Minibinder mutations against a zinc finger CGNR domain-containing protein

The target is a zinc finger CGNR domain-containing protein from Paenibacillus.

Target sequence: MTLNNTGSFPLLSGHPSLDLVNTELVRRGIRHDLLIRPEDLTAWLEALNMKESLPSLQHASSEITKEALNKVKEFRIVVRDMYERLADGREVTRSWIRLMEACIANAPLSYHFLDGRLVPVPLGSDTDAILSLVALDALRLLEAGELAYLHRCSNPECVLLYVDRSGRRKWCSMKICGNRIKVARNQAKKDHNQDM

Starting binder: SEEELEEFFEEYFQEEAEELFEEFIENGFSSEEAMRELLEIYKEELGPDEAHELIIALFEKFLQQ

The predicted pose of the binder on its target:
């Protein structure tokens, strides 16, 4: 029940590249980031069961550096930009694919057999390893055709993205966006009446 | 040629983006905040396609540091 203990990360799909993008919320011009401190990134990695791929981070005394956090957050911008373009009907660019490949090349994957599963273990610094795993996920989603089903949340003030092959899902989460649409409509009515 | 002109403008804007990045850093922005501001600036000035390529190039350069 590891996902049930992810209260700090209320919208996890299990796809690291998408889940990374969704650590960021923007409401009415106010940015809300779920990755503020290095400990938040550690918790994110645990929530996604990625630490088994990152053996250097499994020691209790091991800590992600602020520099690693900053690099992951920079990468988040690049992934979000492409994913928003894909949700808007654009195609993936060759330059973006090449960047994902470069991230993997900076921490090439080895593989361990753990608990009956083949587990990728990137060879490199913690930063390069995290980027390699996220880039791998992005290219796997691309290969599987899943990125063609990326959607923006129907709430126009929500920046969350989700994959839904059925086409029936309207919201990233009813808790997050069903409530927000009510609040946004009430605020727009107040703003309109004040201008009148 | 058109290819040579496109290459020239890409290098020009790449250099400008790197200079603006450093200015944001000098003014107290985090590196993520600086990249976000640059993405928005170039989306407005050049359009989303060119901004997309510039931010990728910028991150790729920083990846090697």
């Amino acid at each position: 029940m590891t996902l049930n203990n992810t209260g700090s990360f209320p919208l996890l799909s299990g796809h690291p590249s998408l889940d990374l993008v969704n650590t960021e919320l923007v409401r009415r011009g106010i940015r809300h980031d779920l990755l503020i401190r290095p400990e938040d990134l550690t918790a994110w990695l645990e929530a996604l069961n990625m630490k088994e791929s990152l053996p250097s981070l499994q020691h209790a005394s091991s800590e992600i550096t602020k520099e690693a956090l900053n690099k992951v957050k920079e990468f988040r911008i690049v992934v979000r930009d492409m994913y928003e373009r894909l949700a808007d009907g654009r195609e993936v660019t060759r330059s973006w694919i090449r960047l994902m490949e470069a991230c993997i090349a900076n921490a090439p994957l080895s593989y361990h057999f753990l608990d009956g599963r083949l587990v990728p273990v990137p060879l490199g610094s913690d930063t390069d390893a995290i980027l390699s795993l996220v880039a791998l996920d992005a290219l796997r989603l691309l290969e599987a055709g899943e990125l063609a089903y990326l959607h923006r949340c129907s709430n126009p003030e929500c920046v969350l993205l989700y994959v839904d092959r059925s086409g029936r899902r309207k919201w990233c989460s009813m808790k997050i966006c069903g409530n927000r649409i009510k609040v946004a409509r009430n605020q727009a009515k107040k703003d309109h009446n004040q201008d009148m | 040629s058109e290819e040579e002109l496109e290459e020239f403008f890409e290098e020009y804007f790449q250099e400008e983006a790197e200079e603006l990045f450093e200015e944001f850093i000098e003014n107290g922005f985090s590196s993520e905040e600086a990249m976000r501001e640059l993405l928005e600036i170039y989306k407005e000035e050049l359009g989303p396609d060119e901004a997309h390529e510039l931010i990728i190039a910028l991150f790729e350069k920083f990846l090697q540091q």

Every structure and outcome here is computed, and none is confirmed by experiment.

Trial 1. Would skipping the binder mutations E to K at position 26, F to L at 62 and Q to N at 64 mean missing a better design?

Prediction: Yes, keep them; modelled binding improves. The starting binder cannot be placed reliably, but this one can. In its third helix, L62 forms a backbone hydrogen bond with target K71 and N64 grazes target N106. K26 makes no lasting contact.

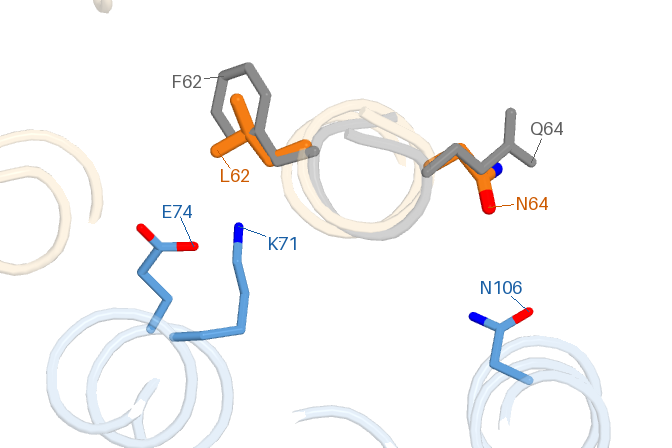
F to L at 62 and Q to N at 64, old side chains gray and new orange, with target K71, E74 and N106 in blue. Each close-up shows one of several predicted models, with close polar atoms joined by dashes; the text goes by what most predictions agree on, which may be fewer bonds.

Trial 2. Keep, cut or indifferent: R to K at position 36, H to Y at 52 and L to K at 63?

Prediction: Cut; computed binding worsens sharply and the pose becomes uncertain. Binder H52, in the third helix, normally hydrogen-bonds to target D81 and T93 amid M82, R85 and W96. Tyrosine may be too large there, though no mutation is tested alone.

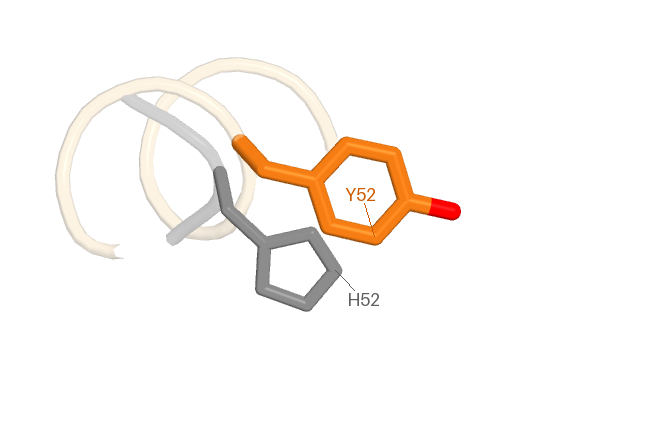
H to Y at 52, with the old binder overlaid on the new pose.

Trial 3. How do L to K at position 39, F to K at 59 and L to W at 62 compare with the running best?

Prediction: They probably underperform it by far, with no dependable placement. Binder L39 normally rests against target D81, and binder F59 against a patch including target F75, V78, L99 and L131. Burying lysine in that hydrophobic patch is likely costly.

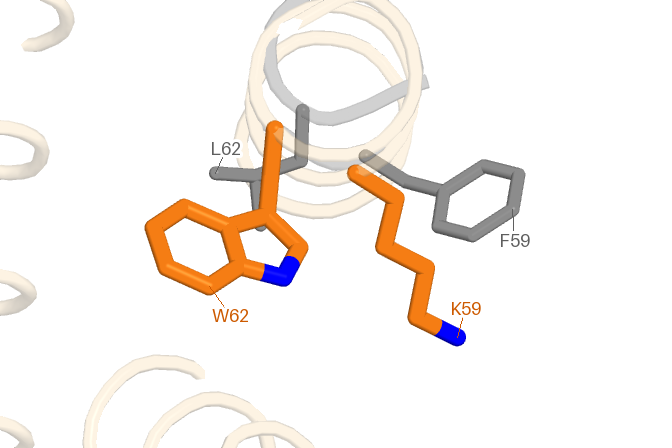
F to K at 59 and L to W at 62, with the old binder overlaid on the new pose.

Trial 4. Weaker or stronger: the binder with E to S at position 32, M to V at 35 and F to L at 59?

Prediction: Much weaker, with no clear modelled pose. Leucine may underfill the space F59 occupies, while valine, a poorer helix former, may lose the second helix's contact between M35 and target E74.

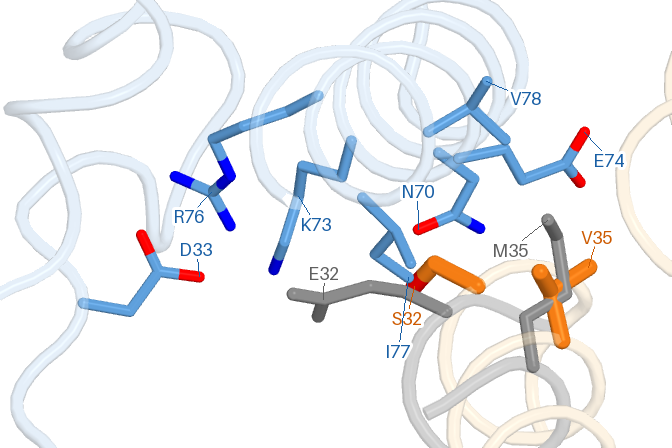
E to S at 32 and M to V at 35, near target K73, E74 and I77.

Trial 5. Would dropping E to L at position 32, D to E at 49 and E to Q at 53 mean missing a better binder?

Prediction: No, drop them; expected binding declines and placement is unreliable. Binder E32 normally forms salt bridges with target R31, K73 and R76, and binder D49 with target R85 and R90. Glutamate preserves the charge at 49, but its length may fit poorly.

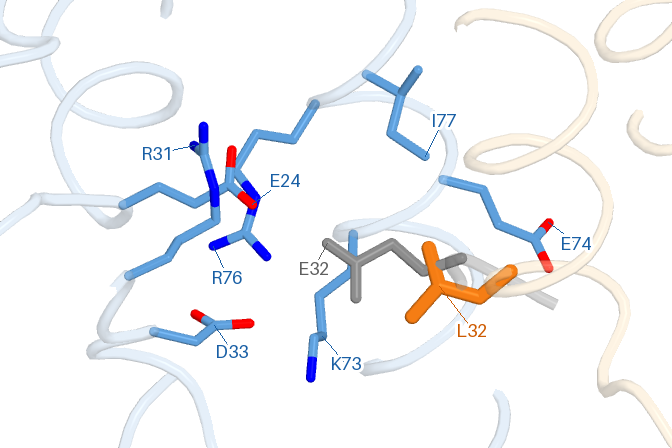
E to L at 32, near target R31, K73 and R76.

Trial 6. Keep, cut or indifferent: E to S at position 32, R to K at 36 and E to R at 50?

Prediction: Keep all three; computed binding improves. S32 gives up glutamate's salt bridges but escapes the target's acidic E24 and D33, settling against K73 and E74. Binder K36 gains a salt bridge to target E24, though still near the positive R31. R50 has no steady partner. Better charge matching along the second helix may explain the gain.

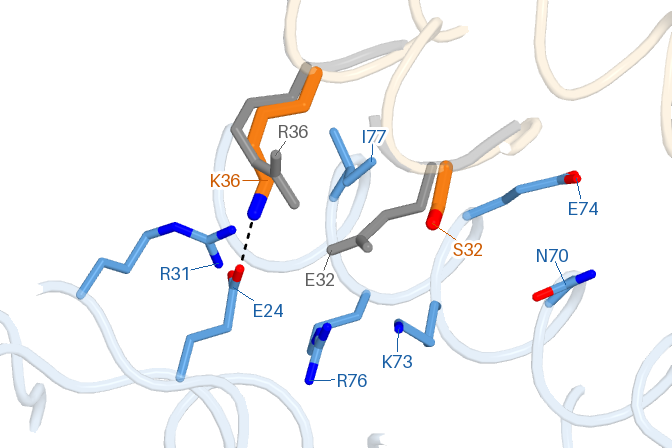
E to S at 32 and R to K at 36, near target E24, R31, K73 and E74.

Trial 7. How do H to N at position 52, E to S at 53 and F to D at 59 compare with the running best?

Prediction: They probably fall far short, and the pose is unresolved. The mutations threaten H52's contacts and E53's hydrogen bond to target S95, while offering an acid to the hydrophobic patch.

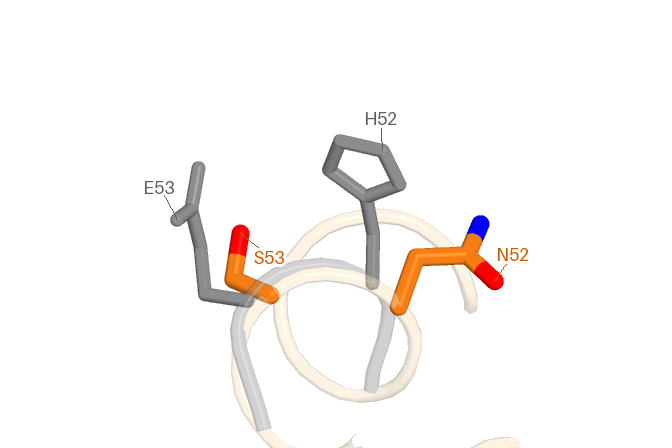
H to N at 52 and E to S at 53, with the old binder overlaid on the new pose.

Trial 8. Weaker or stronger: D to E at position 49, F to D at 59 and E to R at 60?

Prediction: Much weaker, with no trustworthy computed pose. Binder F59 and E60 both normally touch target L99. Replacing the aromatic ring with a charge is again a plausible cause.

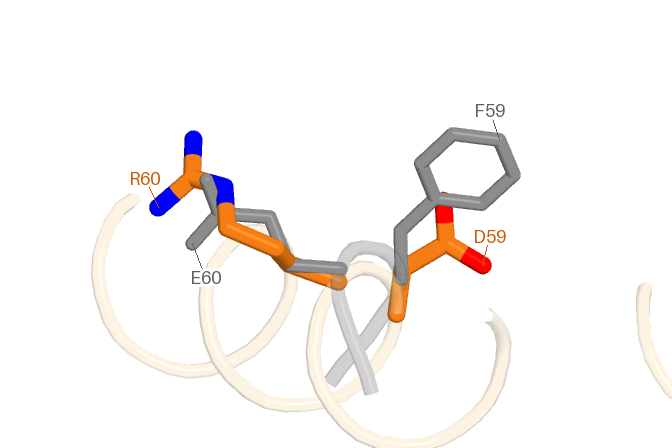
F to D at 59 and E to R at 60, with the old binder overlaid on the new pose.

Trial 9. Would omitting S to D at position 32, D to N at 49 and E to H at 53 mean missing a better binder?

Prediction: No; modelled binding declines steeply and docking is uncertain. Neutral asparagine cannot form D49's salt bridges to target R85 and R90, and aspartate at 32 may repel target E74.

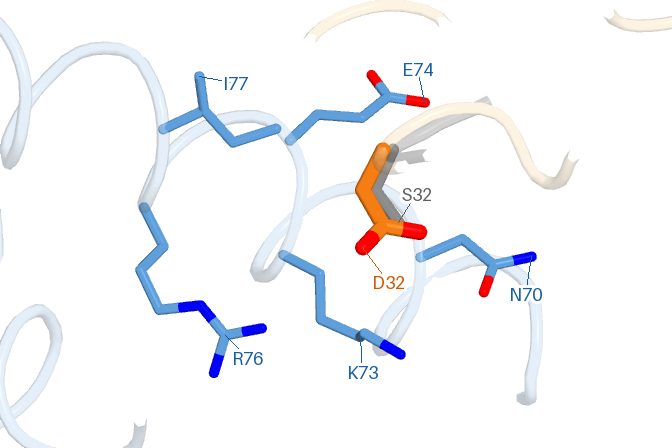
S to D at 32, near target K73, E74 and R76.

Trial 10. Keep, cut or indifferent: F to Y at position 13, K to R at 36 and I to V at 56?

Prediction: Cut; expected binding worsens. Y13 stays off the interface, R36 retains the bridge to target E24, and V56 still meets target S95, W96 and L99. Binder F59 even adds target L131, so the contacts do not explain the loss.

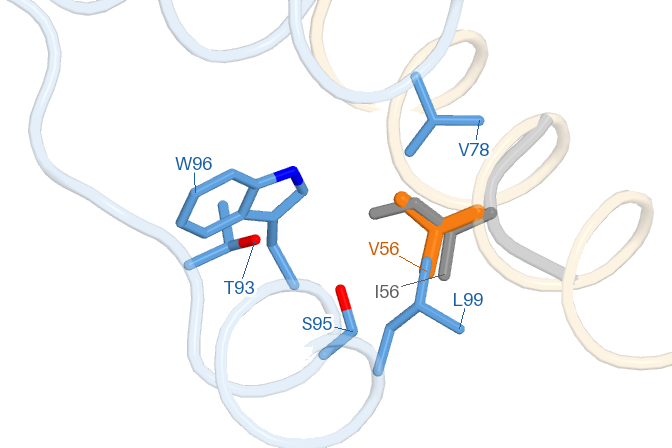
I to V at 56, near target S95, W96 and L99.

Trial 11. How do S to Y at position 32, H to R at 52 and I to W at 56 compare with the running best?

Prediction: They probably underperform it badly, leaving no convincing pose. All three enlarge interface side chains, which suggests crowding, particularly around target W96.

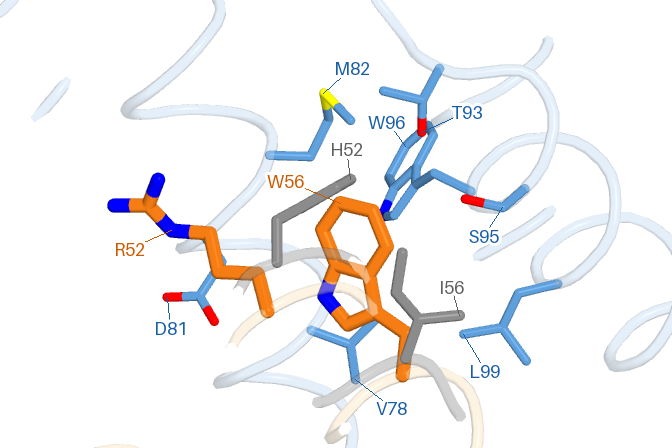
H to R at 52 and I to W at 56, near target D81, T93 and W96.

Trial 12. Weaker or stronger: M to I at position 35, K to E at 36 and I to V at 56?

Prediction: Much weaker, with the modelled placement in doubt. Reversing the charge at 36 could turn attraction to target E24 into repulsion, and branched isoleucine may not reproduce methionine's contact with target E74.

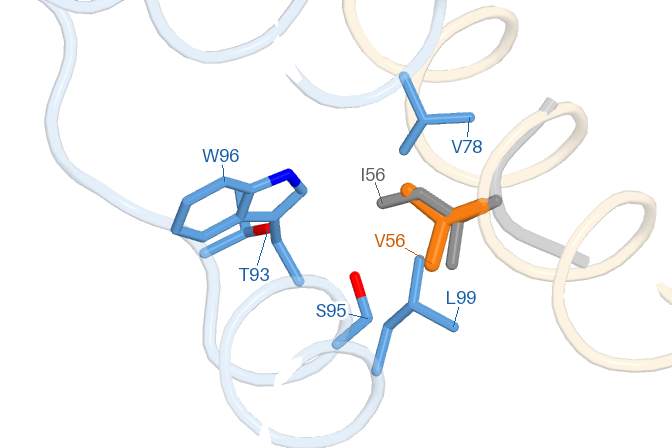
I to V at 56, with target V78, W96 and L99.

Trial 13. Would dropping F to L at position 9, Q to K at 14 and E to R at 37 mean missing a better binder?

Prediction: Yes, keep them; computed binding improves. These first- and second-helix positions have no steady target partner before or after, so contacts offer no explanation.

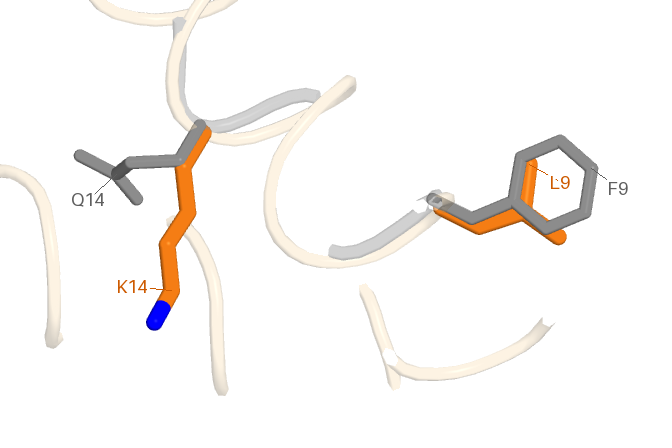
F to L at 9 and Q to K at 14, with no target residue near enough to draw.

Trial 14. Keep, cut or indifferent: E to R at position 19, E to K at 44 and I to V at 56?

Prediction: Keep; modelled binding improves. V56 retains isoleucine's contacts with target S95, W96 and L99, while positions 19 and 44 remain outside the interface. Valine thus seems tolerated, despite trials 10 and 12, and reducing the binder's negative charge may help.

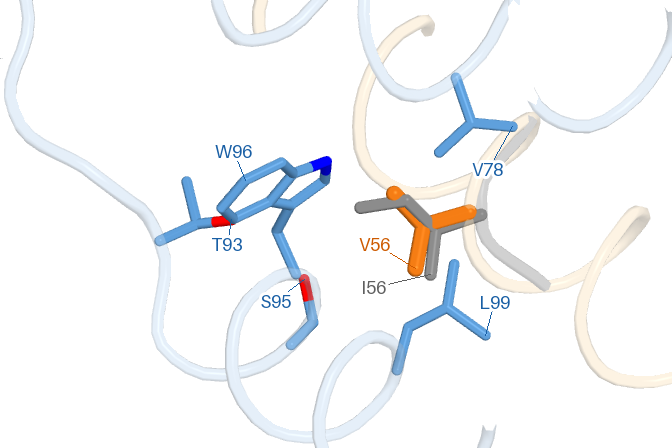
I to V at 56, beside target S95, W96 and L99.

Trial 15. How do F to Y at position 13, E to K at 15 and N to Q at 27 compare with the running best?

Prediction: They probably outperform it, and they carry forward. None of these first-helix residues, old or new, consistently touches the target, so any effect is presumably indirect.

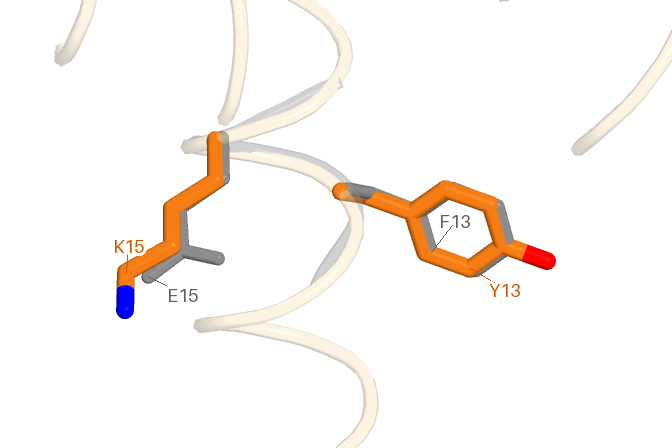
F to Y at 13 and E to K at 15, with no target residue near enough to draw.

Trial 16. Weaker or stronger: K to R at position 36, L to N at 62 and L to K at 63?

Prediction: Weaker as modelled, so the running best stands. R36 loses the bridge to target E24 and contact with I77, yet stays near R31. N62 preserves the backbone bond to target K71, K63 adds target N106 to C103, and binder K43 gains a bridge to target E84. Arginine at 36, shared with trial 10, is a suspect, though never isolated.

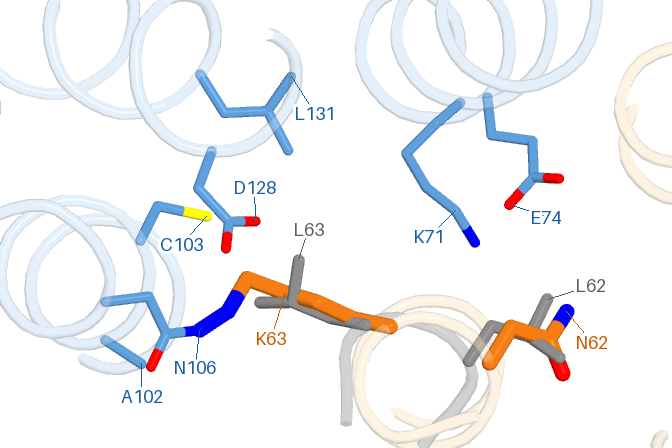
L to N at 62 and L to K at 63, near target K71, C103 and N106.

The best design combines trials 1, 6, 13, 14 and 15, with a confident interface and far better predicted binding than the start: SEEELEEFLEEYYKKEAERLFEEFIKQGFSSSEAMKRLLEIYKKELGPDRAHELIVALFEKLLNQ

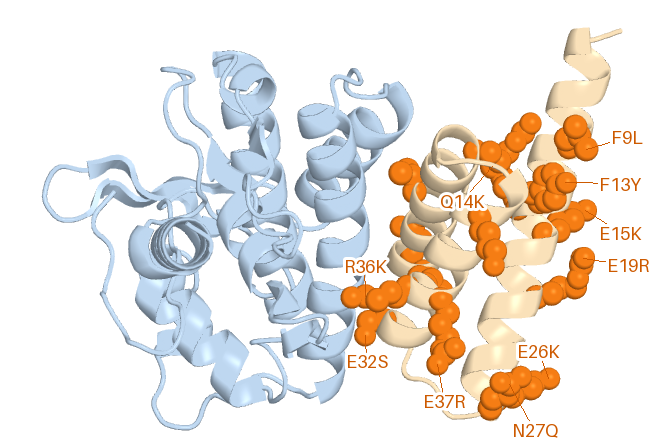
The final complex, target pale blue and binder pale orange, with mutated side chains as orange spheres.

The predictions favor an interface carried by the binder's second and third helices. On the third, they favor aspartate at 49 for target R85 and R90, histidine at 52 for target D81 and T93, and glutamate at 53 for target S95. The target's hydrophobic surface suits valine or isoleucine at 56 and phenylalanine at 59. On the second helix, they favor a small serine at 32, methionine at 35, leucine at 39, and lysines at 36 and 43 to pair with target E24 and D81.

Every improving trial also swaps a non-contacting glutamate for lysine or arginine. The predictions disfavor charge at 59, extra bulk at 52 and 56, replacing D49, and glutamate or arginine at 36. Because mutations always come in groups, each preference remains an inference.